The target is a CENP-V/GFA domain-containing protein from Pseudomonadota.

Target sequence: MQGECLCGTVKLQIETNHHVAACHCAMCRQWAGGAFFALETHEKPRISGFENITHYRSSEWAERAFCQKCGTHLYYHLVDSSMYEISAGLFQHEKNLKLTLQIFTDKKAEYCDLATKTETLTEQQVLEKFGSNLI

Starting binder sequence: QQLDSPEDEERLFQSLLADLRRFVRRFKRSAGRSKSQNPGILFAVIFQTFMKVKSKKARKQGFSPRVIRRVIRRLIRTLDRIMRQ

The predicted pose of the binder on its target:
């Protein structure tokens, strides 16, 4: 599956299960201008035009990437890993993408509700469901 | 008095590696039981919390911040292999 930034300078090739998740956390909303709609990938994306990508180190462990020419937001990356969260909006020709999950719904902007019915998880529910071994 | 020897670092790394393996196994079971699951972004969020909690615990146990940071970087570099198991 191939996607590109608005100006076409950066192209990404990925393998995915076609499931889209929306993250409503504050950092994602601040970065994306709304919920961040991410595609799951099974391996590191193949990238054309990498030299035109600006990486912003958003935490000690992670970076957020965008095209330096047009500003299109590309992905979140856990540095030194194959963990990429890729903007679903890059894949404009894809017709079988499905929104299946929303997380941090307790942080969702009050002006926005998504019409698609999905599984939803608040921050606390994420921690309870998947973080029980953190203690 | 801070724990910052190479032996201390290796002990912390092996302890957290075992914790990470258990966390990944449980995450995969939970994710595999839900067809609506996108494990990528969900894993990224929970992994951040896992590392924060484990870093805080290690600091309380007396490990130096430098040792903790080095151990976390090692864990992240190992993560791809663990996820494939």
């Amino acid at each position: 599956m191939q996607g590109e930034c608005l100006c076409g300078t950066v192209k990404l090739q990925i393998e995915t299960n076609h499931h889209v998740a929306a993250c409503h956390c504050a950092m994602c909303r601040q970065w994306a201008g709304g919920a961040f709609f991410a595609l799951e990938t099974h391996e590191k994306p193949r990238i054309s035009g990498f030299e035109n990508i600006t990486h912003y180190r958003s935490s000690e462990w992670a970076e957020r990437a965008f095209c330096q020419k047009c500003g299109t937001h590309l992905y979140y990356h856990l540095v030194d890993s194959s963990m990429y969260e890729i903007s679903a909006g890059l894949f404009q020709h894809e017709k079988n993408l499905k929104l299946t999950l929303q997380i941090f719904t307790d942080k969702k902007a009050e002006y926005c509700d998504l019409a698609t019915k999905t599984e939803t998880l608040t921050e606390q529910q994420v921690l309870e469901k998947f973080g029980s071994n953190l203690i | 008095q801070q724990l910052d020897s190479p032996e201390d670092e290796e002990r912390l790394f092996q302890s957290l590696l075992a914790d990470l393996r258990r966390f990944v196994r449980r995450f995969k079971r939970s994710a595999g039981r839900s067809k609506s699951q996108n494990p990528g972004i969900l894993f990224a969020v929970i992994f951040q919390t896992f590392m924060k909690v484990k870093s805080k615990k290690a600091r309380k146990q007396g490990f130096s911040p430098r040792v903790i940071r080095r151990v976390i970087r090692r864990l992240i570099r190992t993560l791809d292999r663990i996820m494939r198991q």

All structures and binding outcomes here come from computation, not measurement.

What does R77Y do to the starting binder, the first baseline, whose Arg77 in helix 3 rests against target Asp80? The mutant is predicted to bind more weakly and is set aside. Tyr77 only grazes the aspartate, and new binder contacts with target Phe36 and Leu101 do not compensate. A flexible, positive side chain probably suits this acidic neighbor better.

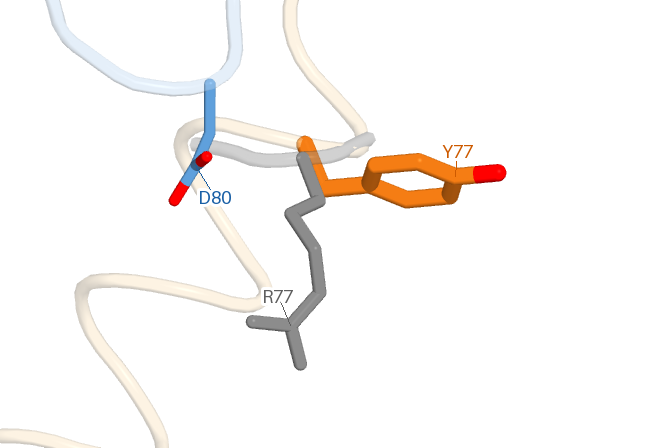
R77Y beside target Asp80, with the old side chain gray, the new one orange and target residues blue. In every panel, a dashed line is a polar contact in that particular model; a bond that most other predictions lack is treated as absent in the text.

Binder Ile76, also in helix 3, lies against target Trp61, Leu78 and Asp80. How does I76F fare? Computed binding goes down sharply, and the baseline stands. The mutant cannot be placed reliably on the target, so its contacts are unknown. A rigid ring may be the wrong shape for this space.

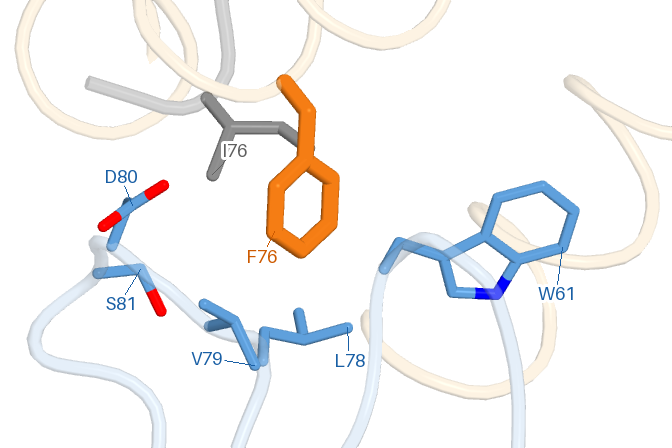
I76F with target Trp61, Leu78, Val79 and Asp80.

In binder helix 1, Ser34 hydrogen-bonds to target Glu119. What follows from S34Y? This mutant is predicted to bind more tightly and becomes the baseline. Tyr34 keeps the bond while packing against target Glu119, Leu121 and Phe130, so it likely helps by covering nonpolar surface without giving up a polar partner. Nearby, binder Arg33 gains a salt bridge to Glu119, and binder Ser30 bonds to the backbone of target Lys129.

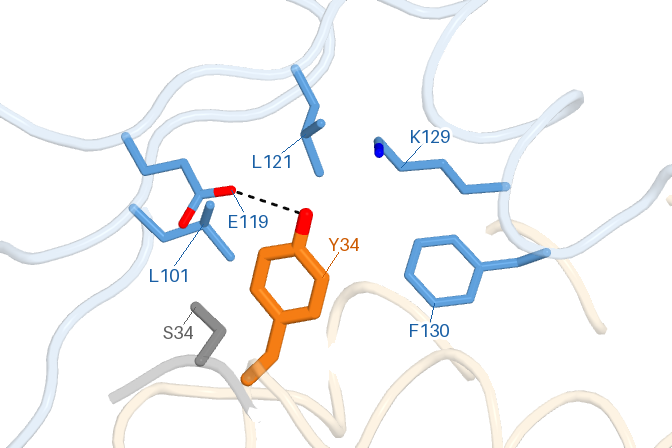
S34Y with target Glu119, Leu121, Lys129 and Phe130.

What about R26H+T49S, where binder Arg26 in helix 1 touches target Asn133, and Thr49 in helix 2 touches target Leu127 and Leu134? The predicted effect is negative, so neither replacement stays. His26 meets target Phe130 and Ser132 instead, while Ser49 hardly reaches Leu127. Losing threonine's methyl group may loosen the packing against the leucines, but either replacement could be responsible.

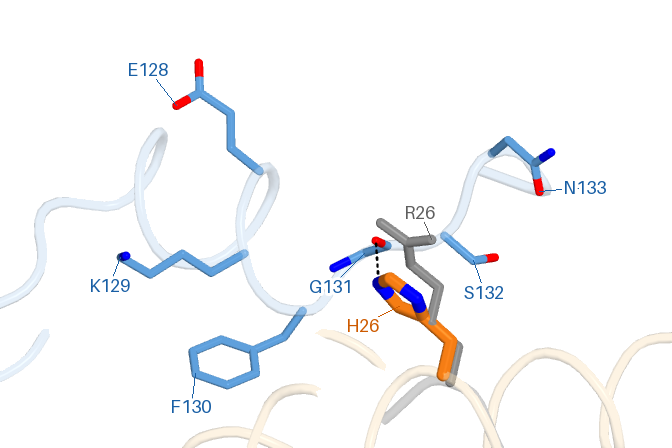
R26H with target Phe130, Ser132 and Asn133.

Ile72 in binder helix 3 leans on target Glu60. Which way does I72H move the prediction? It gives a poorer predicted binder and is dropped. His72 makes only marginal contact with Glu60, and binder Phe43, Phe47 and Ile76 lose target Leu78, Trp61 and Val79, respectively. Isoleucine may help hold this neighboring hydrophobic cluster in place.

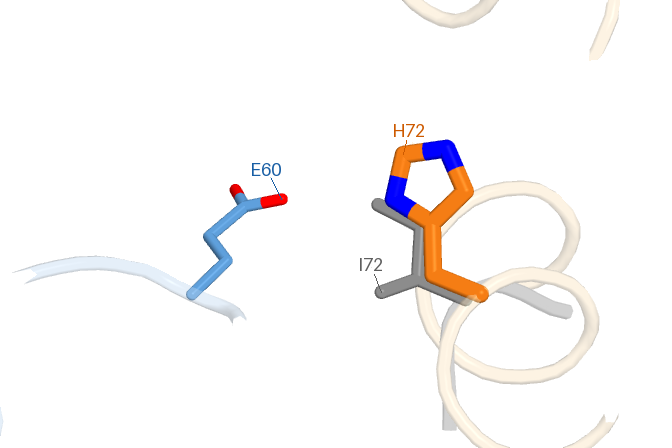
I72H beside target Glu60.

How does the complex respond to L42F, given that Leu42 in binder helix 2 sits against target Leu101 and Phe130? The replacement is computed to be unfavorable, and leucine stays. The binder shifts, with Phe42 contacting a different patch that includes target Ala21, Cys23, Phe36 and Ile103. The ring probably cannot fit where leucine did, and its new contacts come at the expense of the original arrangement.

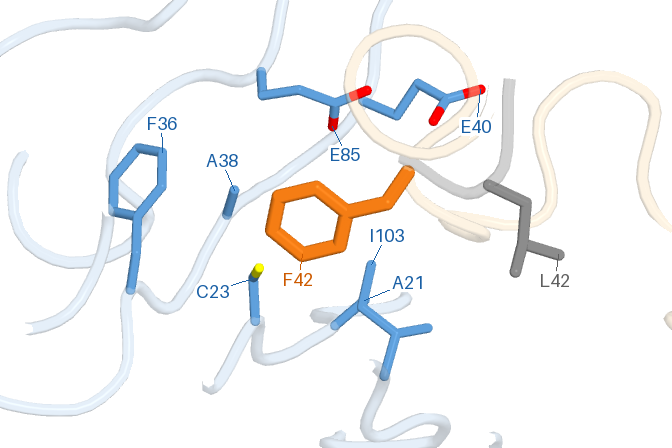
L42F with target Ala21, Cys23, Phe36 and Ile103.

The binder's own Asp80, in helix 3, touches target Ser81 and Ser82 and hydrogen-bonds to both the backbone and side chain of Ser82. What happens with D80F? Computed binding goes down, leaving the baseline unchanged. Phe80 still lies against Ser82, but its ring cannot replace the carboxylate's hydrogen bonds, which is the likely cost.

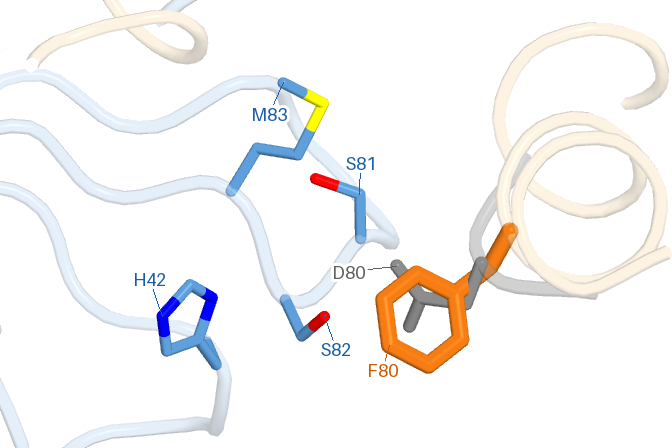
D80F with target His42, Ser81, Ser82 and Met83.

In the loop after binder helix 1, Gln37 hydrogen-bonds to target Glu119 and, through its backbone, to target Asn17. What is the effect of Q37E? The mutant is a better predicted binder and takes over as the baseline. Glu37 keeps the backbone bond and settles against target His19, while binder Asn38 gains hydrogen bonds to the His19 backbone and target Thr100. The new negative charge may steer the loop away from Glu119 and toward His19, outweighing losses such as the salt bridge from binder Arg33.

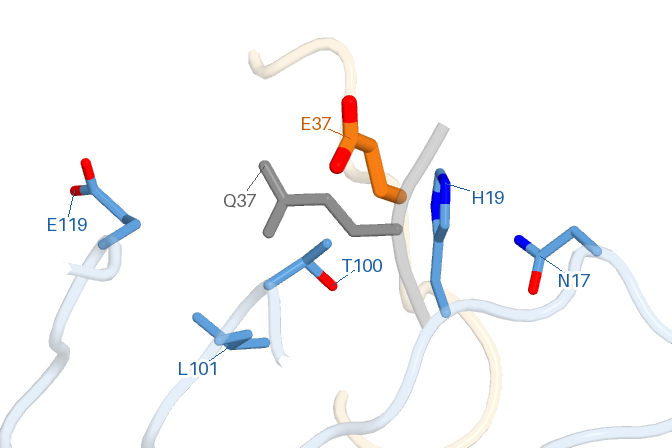
Q37E with target Asn17, His19, Thr100 and Glu119.

Near the start of binder helix 2, the backbone of Gly40 hydrogen-bonds to target Glu40. How does G40V turn out? It is predicted to bind far more weakly and is discarded. Val40 keeps the bond and adds packing against Glu40, but binder Ser30 and Asn38 lose hydrogen bonds to the target backbone, and Tyr34 leaves target Leu121. A purely nonpolar branch beside the glutamate may disturb how the binder sits.

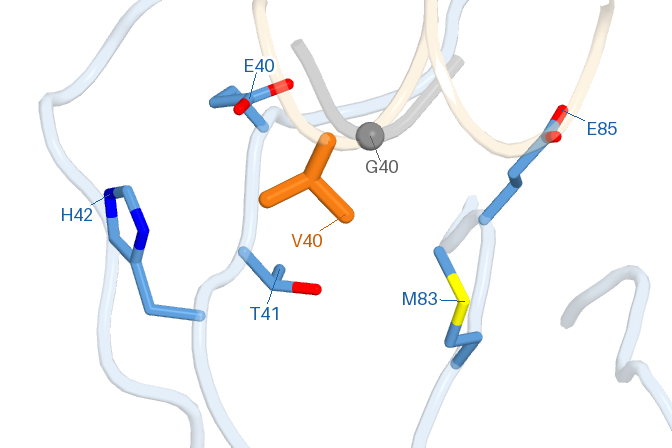
G40V with target Glu40, Met83 and Glu85.

In the same binder helix, Pro39 contacts target Glu40, and Phe47 spans target Trp61 and Leu78. What comes of P39N+F47V? The pair is computed to be unfavorable and is not kept. Asn39 only brushes Glu40, and Val47 retains Leu78 without reaching Trp61. Lost aromatic packing is a plausible cause, though it cannot be separated from the loss of a rigid proline at the start of the helix.

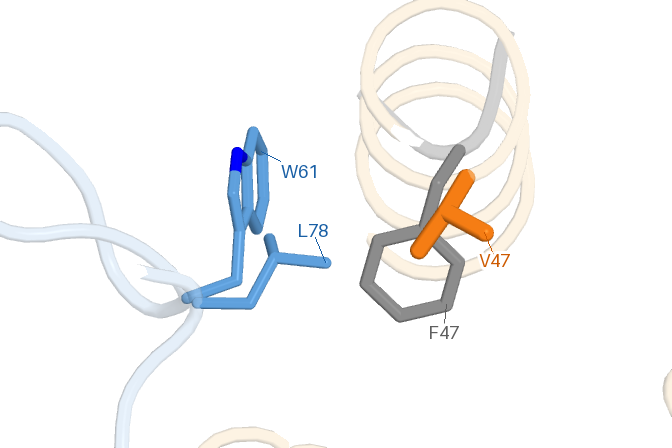
F47V with target Trp61 and Leu78.

Binder Ser30 in helix 1 bonds to the backbone of target Lys129 and touches target Phe130, while Phe47 again lies against target Trp61 and Leu78. Where does S30P+F47K lead? The predicted effect is strongly negative, and the baseline holds. The binder moves, and neither new residue keeps a consistent target contact. Proline tends to disrupt helices and lysine brings charge to a hydrophobic patch, so either or both could be at fault.

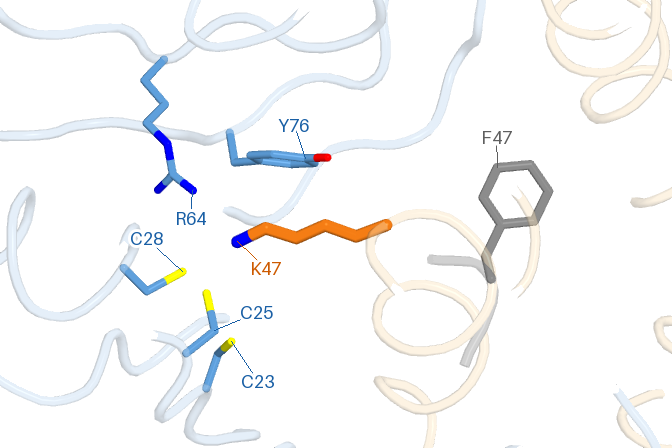
F47K in superimposed binder models, with target Cys23, Cys25, Cys28, Arg64 and Tyr76.

What does F43L change, when Phe43 in binder helix 2 contacts target Leu78 and Met83? The result is a poorer predicted binder, so phenylalanine remains. Leu43 scarcely meets target Met83 and misses Leu78, and binder Phe47 loses target Trp61. Hydrophobicity alone seems insufficient here without the reach and broad face of the ring.

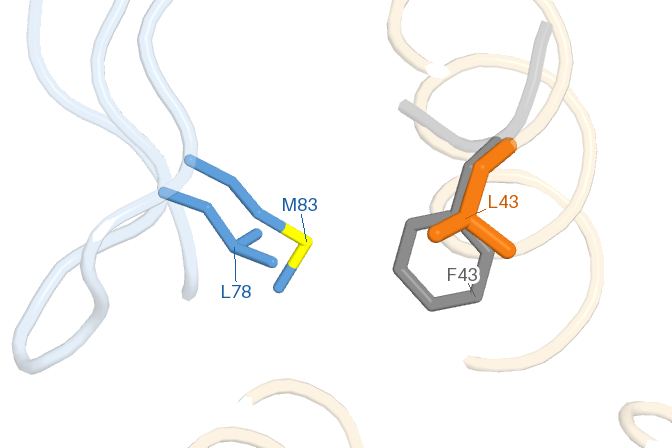
F43L with target Leu78 and Met83.

Binder Tyr34 bonds to target Glu119 and lies against it and target Leu121, Lys129 and Phe130, while Val45 in binder helix 2 touches target Phe104 and Val126. How does Y34F+V45S compare? Computed binding is essentially unchanged, and the baseline is retained. Phe34 loses Glu119 but keeps its other partners, and Ser45 touches only Phe104. The ring may matter more than the hydroxyl at position 34, or the two replacements may offset each other.

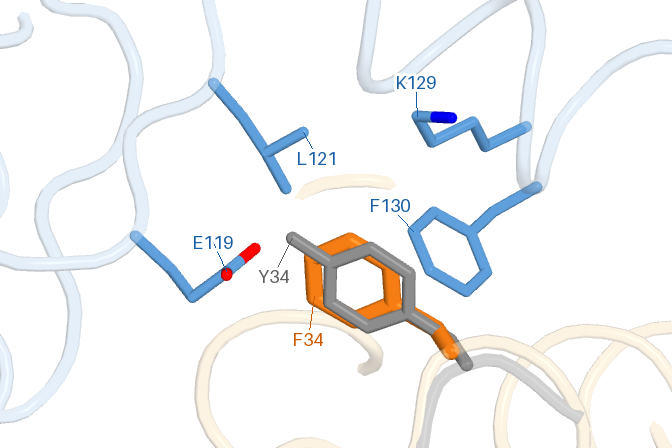
Y34F with target Glu119, Leu121, Lys129 and Phe130.

With binder Val45 still against target Phe104 and Val126, what does V45A do alone? Computed binding goes up, and the mutant is the new baseline. Ala45 keeps only Phe104, and binder Leu42 also loses target Val126. The contacts do not explain the gain, although alanine's small size or its preference for helices might contribute.

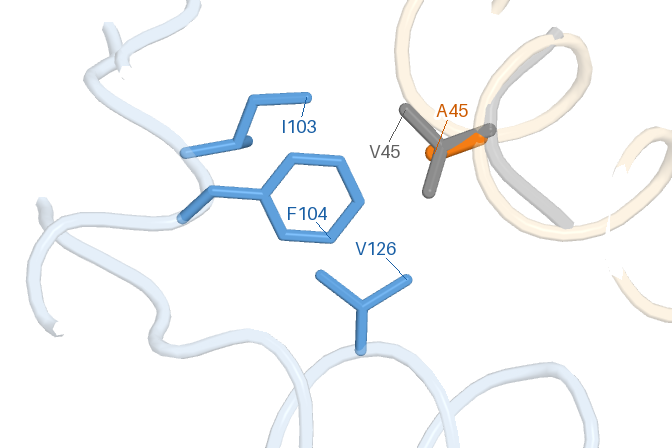
V45A with target Ile103, Phe104 and Val126.

Ile46 in binder helix 2 meets target Val126 and Phe130, and Ile76 in helix 3 now meets target Trp61, Val79 and Asp80. What results from I46V+I76M? The predicted effect is positive, and both replacements join the baseline. Val46 keeps its partners and adds target Leu127 and Gly131, while Met76 exchanges target Asp80 for Leu78. The shorter valine may allow a closer approach, and flexible methionine may adapt where phenylalanine could not, but neither can be credited alone.

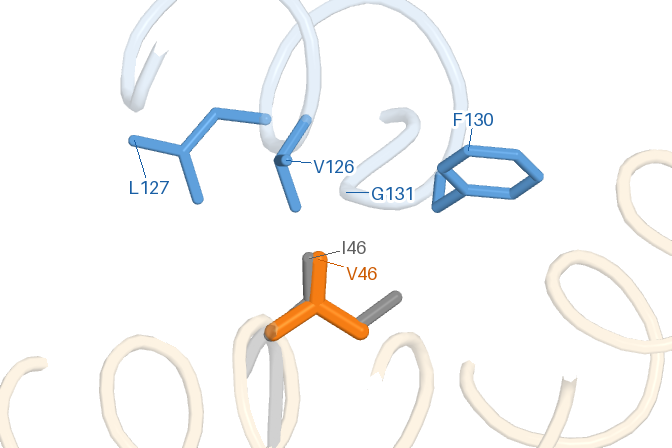
I46V with target Val126, Leu127, Phe130 and Gly131.

Binder Gly40 still offers only its backbone hydrogen bond to target Glu40. How does G40T behave? Predicted binding stays about level, so the baseline keeps glycine. Thr40 preserves that bond, adds a side-chain bond to Glu40, and rests against target Glu40 and Met83. Threonine is about valine's size, which suggests that its hydroxyl makes the added bulk tolerable, although the two were tried on different baselines.

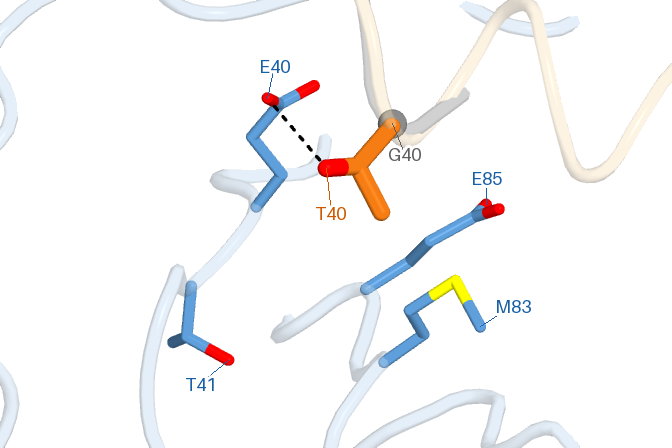
G40T with target Glu40, Thr41, Met83 and Glu85.

The best design overall is S34Y+Q37E+V45A+I46V+I76M, which has a confidently modelled interface and is predicted to bind far more tightly than the start.

Final binder sequence: QQLDSPEDEERLFQSLLADLRRFVRRFKRSAGRYKSENPGILFAAVFQTFMKVKSKKARKQGFSPRVIRRVIRRLMRTLDRIMRQ

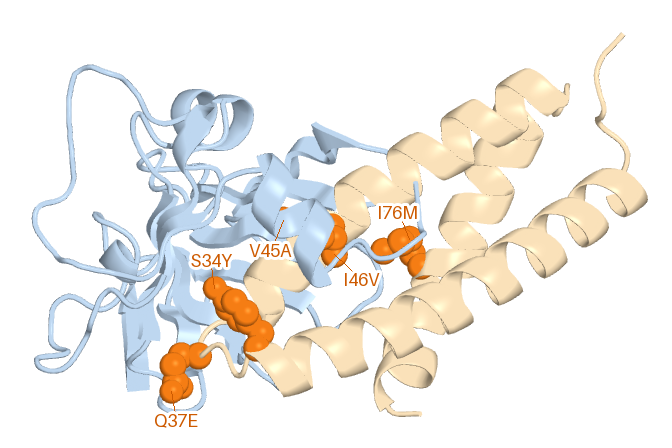
The whole final complex, with the target pale blue, the binder pale orange and the side chains that differ from the start as orange spheres.

For this target, the predictions favor a binder that fits closely against two hydrophobic patches. Around target Trp61, Leu78 and Met83, they prefer aromatic rings at binder positions 43 and 47, supported by Ile72 and a non-aromatic hydrophobic residue such as Met76. Along the target surface from Phe104 and Leu121 to Leu127 and Phe130, they prefer a ring at binder position 34, leucine at 42, small alanine at 45 and compact branched residues at 46 and 49. The evidence for Val46, Phe47, Thr49 and Met76 comes only from paired replacements.

Around these patches, the predictions favor matched polar groups: binder Ser30 at the backbone of target Lys129, Glu37 and Asn38 at target His19, Arg77 beside target Asp80, and binder Asp80 bonded to target Ser82. Binder position 40 suits glycine and tolerates threonine. The predictions argue against valine there, against aromatic rings at binder positions 42, 72, 76, 77 and 80, and against shrinking Phe43. With less certainty about the individual causes, they also argue against proline at 30 and a small or charged residue at 47.